# Designing a minibinder against a Paenibacillus exonuclease

Target, an exonuclease from Paenibacillus (possibly one domain of it): MLAVIFDVETTYVTVKGEIPEIVEIGACKVNLNPYDPLEAGTDCFQCYTFPEIKGRFGKKTLKFIGLKEEDLGKVVPFREGYDRFMEWIGSELVYFCSWGVDDRKILLEHCRRFDLSQSWLNHYHDIQRPISQLLVKRNQMKLKDAIELAGIEKEGRFHSALVDAINTTKLFVRYYDQLNLRAAIRG

Starting binder: GKSPEEIFEEEIKEMDRESYDELEDLIDTTDDDDEFDKEAYKILMAHYERRQELEKEYEEAEREEQ

A model of the two together, with the target as the first chain:
Amino acid sequence: MLAVIFDVETTYVTVKGEIPEIVEIGACKVNLNPYDPLEAGTDCFQCYTFPEIKGRFGKKTLKFIGLKEEDLGKVVPFREGYDRFMEWIGSELVYFCSWGVDDRKILLEHCRRFDLSQSWLNHYHDIQRPISQLLVKRNQMKLKDAIELAGIEKEGRFHSALVDAINTTKLFVRYYDQLNLRAAIRG
Amino acid sequence: GKSPEEIFEEEIKEMDRESYDELEDLIDTTDDDDEFDKEAYKILMAHYERRQELEKEYEEAEREEQ
């Protein structure tokens, strides 16, 4: 059994009513049975996806993701990104986690729009709320603020869904005993 | 000569550079948001499709070497 800690980045929407489109998927694996925190964040996934629904990439979004020449092999249509993500996840039973519920909602919406299976996201736990309650007695807090308060060395790479997934994984490991995942996994 | 793998890697590298240069030029020269979005999509889709073709050619070349 694995936990998959994921994050997505989307297009920057400047026109009211336009829907953000996924431009990056990042995720990391954590072994849960047996629980192996020492290998957490060493097996990670990254792909970039270009907008296909409205095709509204935007210069700001393209510059923000910091795409390099060597990354172009990871730039694919969303369906290909989905297939690569499913292949990386594999056939083990997976428990999905993210920093806040919005990334799951965006990913489910894209699966629906592309007519792709979304049942694999049914085993899900938001870790933003429980960790925010532990650290600051709030329901939400910024990922970077949680990393700072936890005393964790921030990943020093350019802003990306992969970097955010790695940092979220560090918080997952740090607070694992307080996340009460055993009840969710068995239920 | 070069192995099919070496040919493939050289072709991928050249194609990636070419598409990257097109994106850089587009960023530098295109101020209209709708034109930028349309052209960026074309560049990235064409790159993806060509990469898929090269991967298929490489797989066929590897099979023929056996």

All structures and outcomes here are computed, and none has been tested in the lab.

## L44E, M45A and Q52H

In the binder's second helix, L44 packs against target F50, F57 and V75, M45 meets target F50 and P77, and Q52 grazes target R84. With these replacements, computed binding goes down sharply, and no reliable pose emerges. Putting a charge into a hydrophobic patch while trimming its neighbor is a plausible cause. The starting design remains the reference, the best design so far.

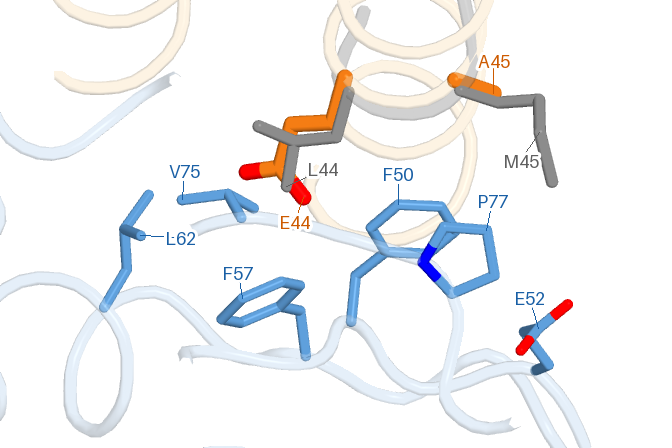
L44E and M45A, overlaid on the reference pose near target F50, F57 and P77, with old side chains gray, new ones orange and target residues blue. Each close-up shows one of several predicted models, with close polar atoms joined by dashes; the text counts only contacts that most of the models share.

## I12A, D16N and Y48S

In the binder's first helix, I12 has no lasting target contact and D16 touches target L72. Y48, in the second, lies against target V76, P77 and E80 and hydrogen-bonds to E80. Computed binding goes down a long way. N16 adds a hydrogen bond to the target's E69 backbone, but S48 only skims the surface tyrosine covered. Losing the ring is the likeliest explanation, though this variant doesn't isolate it.

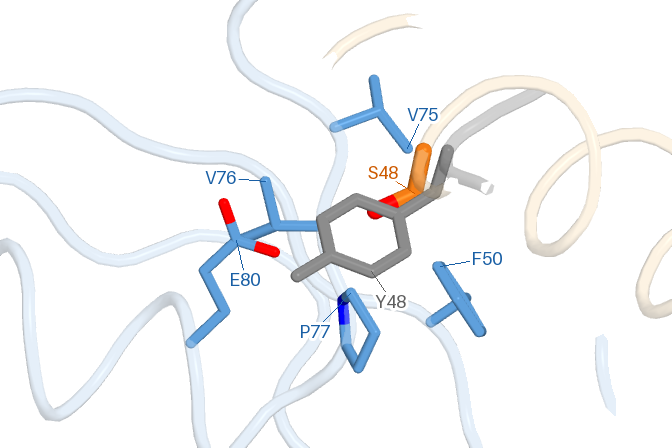
Y48S beside target V76, P77 and E80.

## Y48R

Here only Y48 changes, the ring over target V76, P77 and E80. Computed binding goes down. R48 forms a salt bridge with E80 and still touches P77, but leaves V76. An exposed charge pair apparently can't make up for the ring's packing.

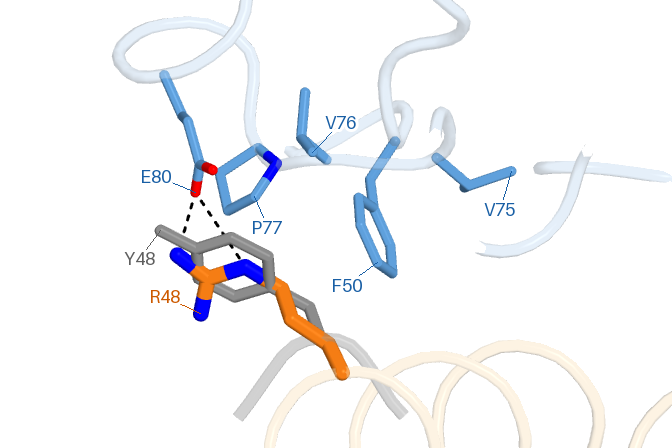
Y48R with target V76, P77 and E80.

## D16A, M45F and Y48H

The original residues touch target L72 (D16), F50 and P77 (M45), and V76, P77 and E80 (Y48). The result is a large drop in computed binding. A16 hardly reaches the target, and F45 keeps F50 but loses P77. H48 retains V76, P77 and the hydrogen bond to E80, so that bond is no guarantee of success. Several modest packing losses may be adding up.

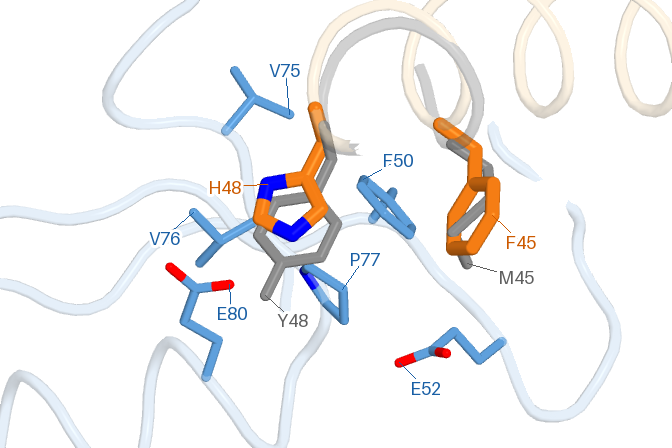
Y48H and M45F near target F50, P77 and E80.

## Y20N, L44V and H47M

Binder Y20 rests on target K68 and E69, L44 on the F50 patch, and H47 on L72. Computed binding goes down steeply, leaving no trustworthy pose. Asparagine and valine are both smaller than what they replace, so packing may thin out on both helices at once.

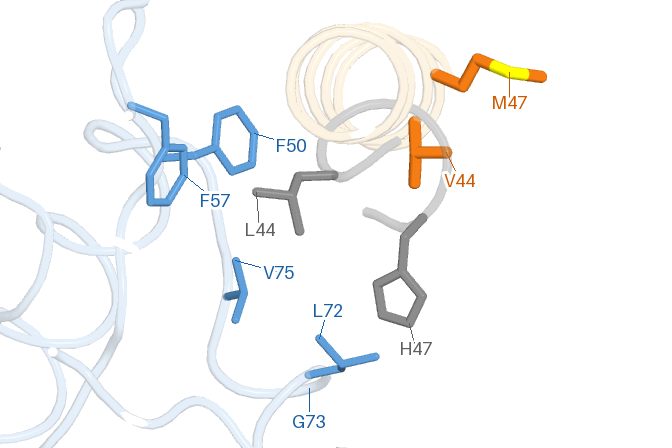
L44V and H47M, overlaid on the reference pose near target F50, F57 and L72.

## K13R, L44W and H47W

Binder K13 brushes target E69, while L44 and H47 face the hydrophobic surface around target F57, V75 and L72. Again computed binding falls far, and the pose is too uncertain to read. Two tryptophans a helical turn apart may be more bulk than this surface accepts.

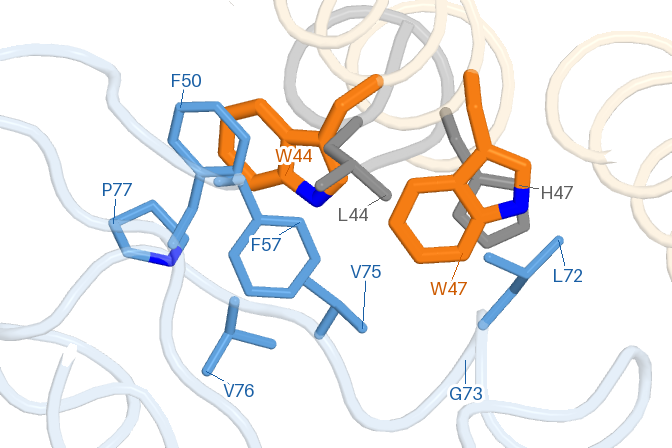
L44W and H47W with target F50, F57, L72 and V75.

## R17K, L44F and H47D

Binder R17 makes a salt bridge with target E69, L44 contacts F50, F57 and V75, and H47 covers L72. Computed binding goes down. F44 extends its reach to target L62, L67 and L72, but D47 barely meets L72. K17 loses the salt bridge, and the one between binder D31 and target K59 also disappears. These losses, including a charge placed beside a leucine, could mask a useful replacement at 44.

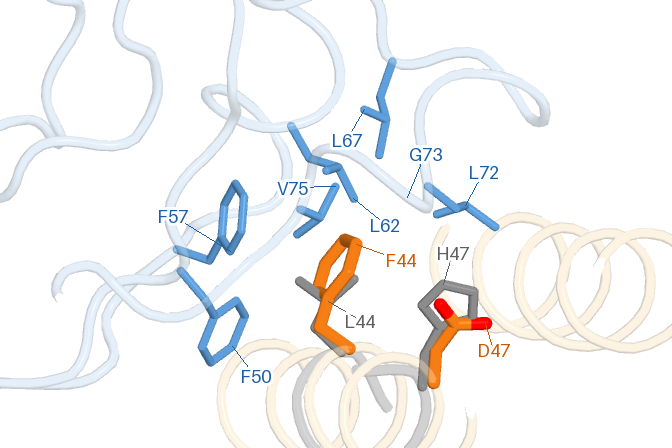
L44F and H47D among target F50, F57, L67 and L72.

## Y48N

This variant swaps the binder's ring over target V76, P77 and E80 for a small amide. Computed binding goes down here too. N48 touches target G73 and hydrogen-bonds to the V75 backbone instead. Other contacts shift, with binder L44 losing F57 and M45 losing F50, which suggests the ring helps seat the whole helix.

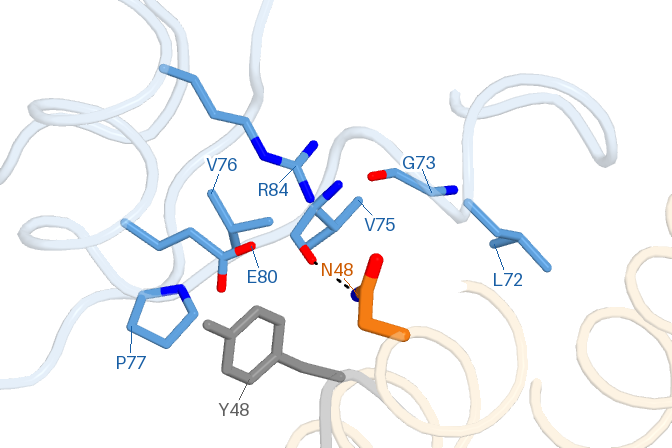
Y48N near target G73, V75 and P77.

## R17G

Binder R17 packs against target E69 and pairs with its charge. Without that side chain, computed binding stays about level. G17 contacts E69 through a backbone hydrogen bond, and binder Y48 loses its hydrogen bond to E80. The salt bridge seems dispensable, perhaps because water competes for it. The reference is still the starting design.

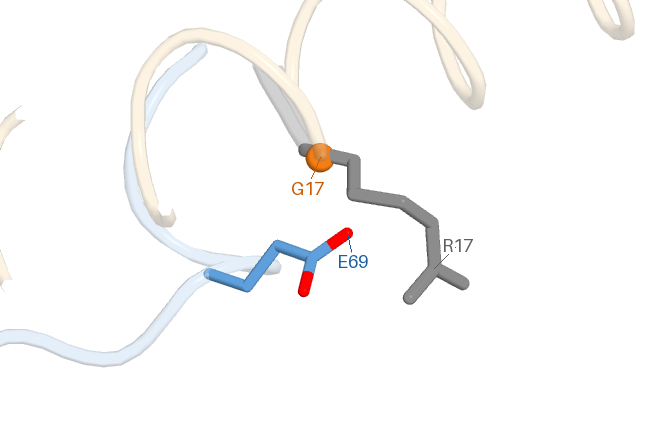
R17G opposite target E69.

## Y48F

This replacement removes the hydroxyl through which binder Y48 hydrogen-bonds to target E80. Computed binding goes up, and the variant becomes the reference. F48 still packs on V76, P77 and E80. Given the poorer results with arginine and asparagine, the position seems to want a nonpolar ring. The hydroxyl may not repay the cost of shedding its water.

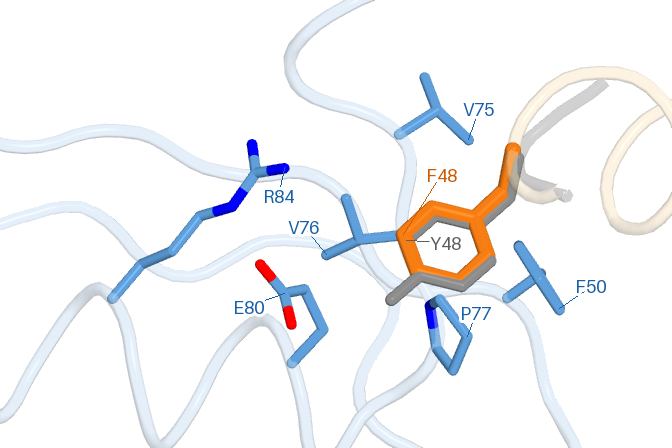
Y48F against target V76, P77 and E80.

## Y20W

Binder Y20 lies along target K68 and E69. Against the new reference, computed binding is essentially unchanged. The larger W20 also reaches target L67 and L72, but binder I27 loses target L62, so gain and loss may cancel. The replacement isn't kept.

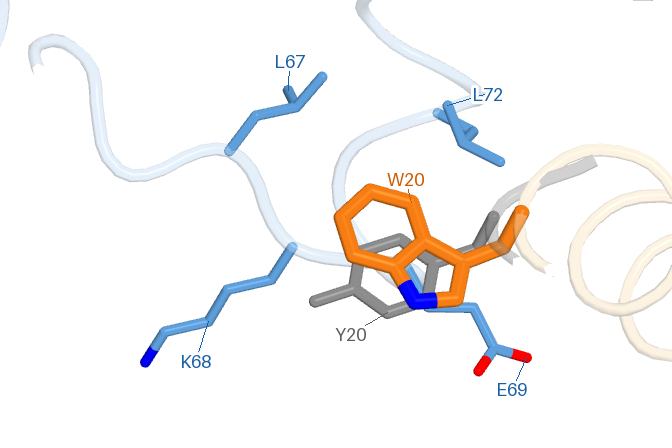
Y20W with target L67, K68, E69 and L72.

## D16N, Y20W and Y41F

Binder D16 touches target L72, Y20 touches K68 and E69, and Y41 touches F50. Together these replacements send computed binding down. N16 and F41 keep their partners, W20 behaves as before, and binder D37 even gains a salt bridge with target R56. I27 again loses L62, but that also happens with Y20W alone, so the contacts don't explain the decline.

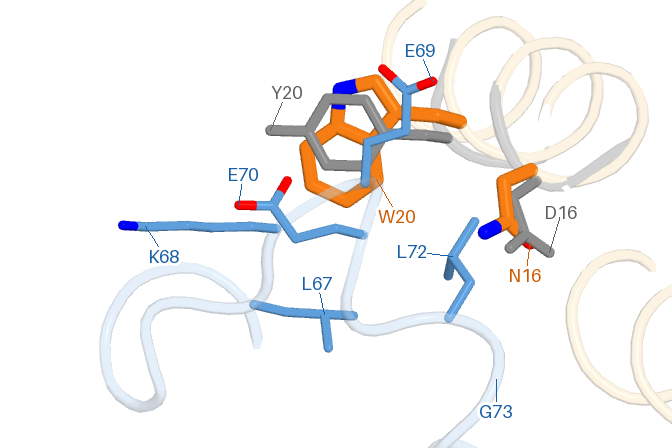
Y20W and D16N near target L67, E69 and L72.

## Y20W, L44F and E59R

Binder Y20 sits on target K68 and E69, and L44 on F50, F57 and V75. Binder E59, late in the second helix, has no stable target contact. Computed binding goes up, and all three replacements join F48 in the reference.

W20 adds target L67 and L72, F44 adds L67, and binder L23 now packs on target L62. R59 stays clear of the target. Since Y20W alone is neutral, a reasonable guess is that F44 fills the hydrophobic patch better, perhaps together with W20. That would put the earlier L44F decline down to its companions, but no variant separates F44 from R59's change in charge.

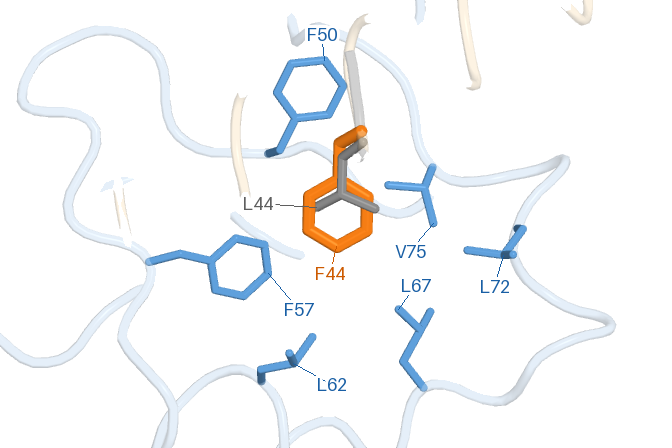
L44F among target F50, F57, L67 and V75.

## Y41F

Binder Y41 packs against target F50. Computed binding hardly moves, and the reference stands. F41 makes the same contact, so the hydroxyl appears to matter little here.

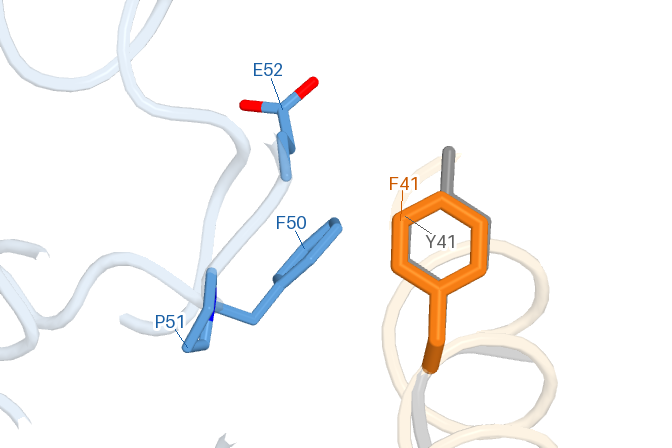
Y41F next to target F50, P51 and E52.

## K42A

K42, in the binder's second helix, makes no persistent contact with the target. Computed binding holds steady. A42 makes none either, as fits a position outside the interface, and it isn't carried forward.

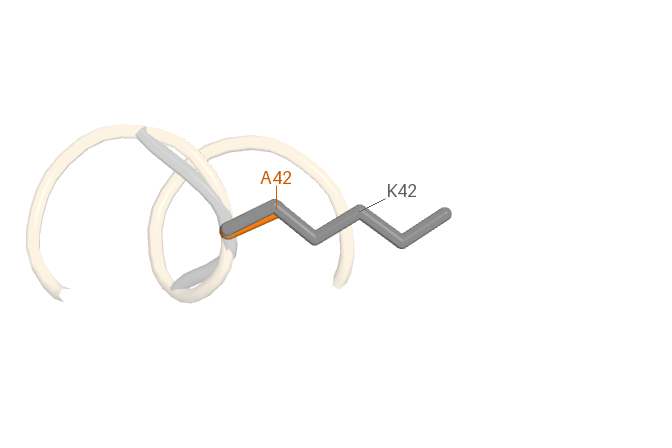
K42A, with no target residue close enough to draw.

## Q52M

In the current reference, binder Q52 has no consistent target partner. Computed binding remains about the same. M52 only grazes target R84, probably too lightly to matter, so the glutamine stays.

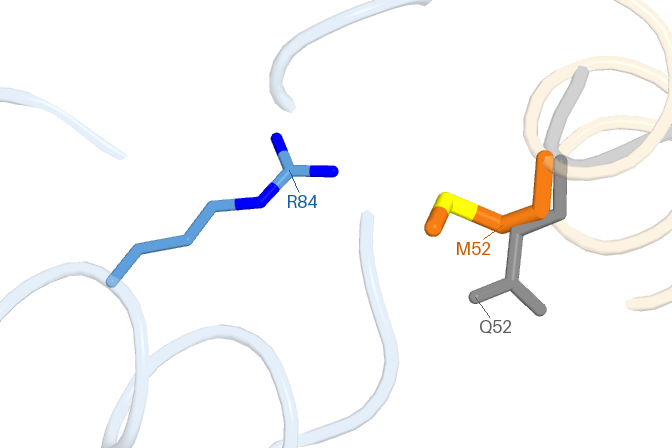
Q52M near target R84.

## What this target wants

The best design carries Y20W, L44F, Y48F and E59R. Its computed binding is far above the starting design's, and its interface is predicted with confidence.

Final binder: GKSPEEIFEEEIKEMDRESWDELEDLIDTTDDDDEFDKEAYKIFMAHFERRQELEKEYREAEREEQ

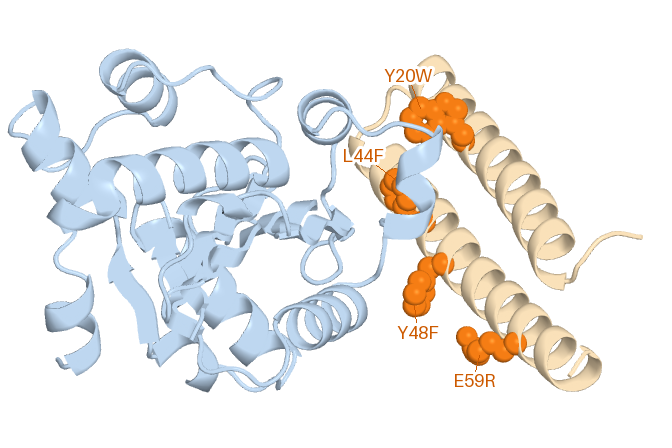
The final complex, with the target pale blue, the binder pale orange and the changed side chains as orange spheres.

The predictions favor hydrophobic packing along the binder's second helix. The clearest preference is phenylalanine at 48, over target V76, P77 and E80. Phenylalanine also suits 44, against target F50, F57, L67 and V75, although it was only tried in combination. Around them, either tyrosine or phenylalanine at 41 covers F50, M45 spans F50 and P77, and H47 covers L72.

On the first helix, an aromatic residue at 20 lies along the target's 67–72 stretch, while L23 and I27 meet target L62. Binder D37 hydrogen-bonds to the backbone of target F57 and G58, and the backbones of I27 and T30 bond to target K59, though none of these three was varied.

The predictions argue against trading the ring at 48 for a polar or charged side chain, even one that gains a hydrogen bond or salt bridge. Combinations with glutamate, valine or tryptophan at 44 fare badly, as does every combination that replaces H47, though the blame is shared in each. Positions 17, 42 and 52 tolerate the single replacements tried but offer no predicted gain.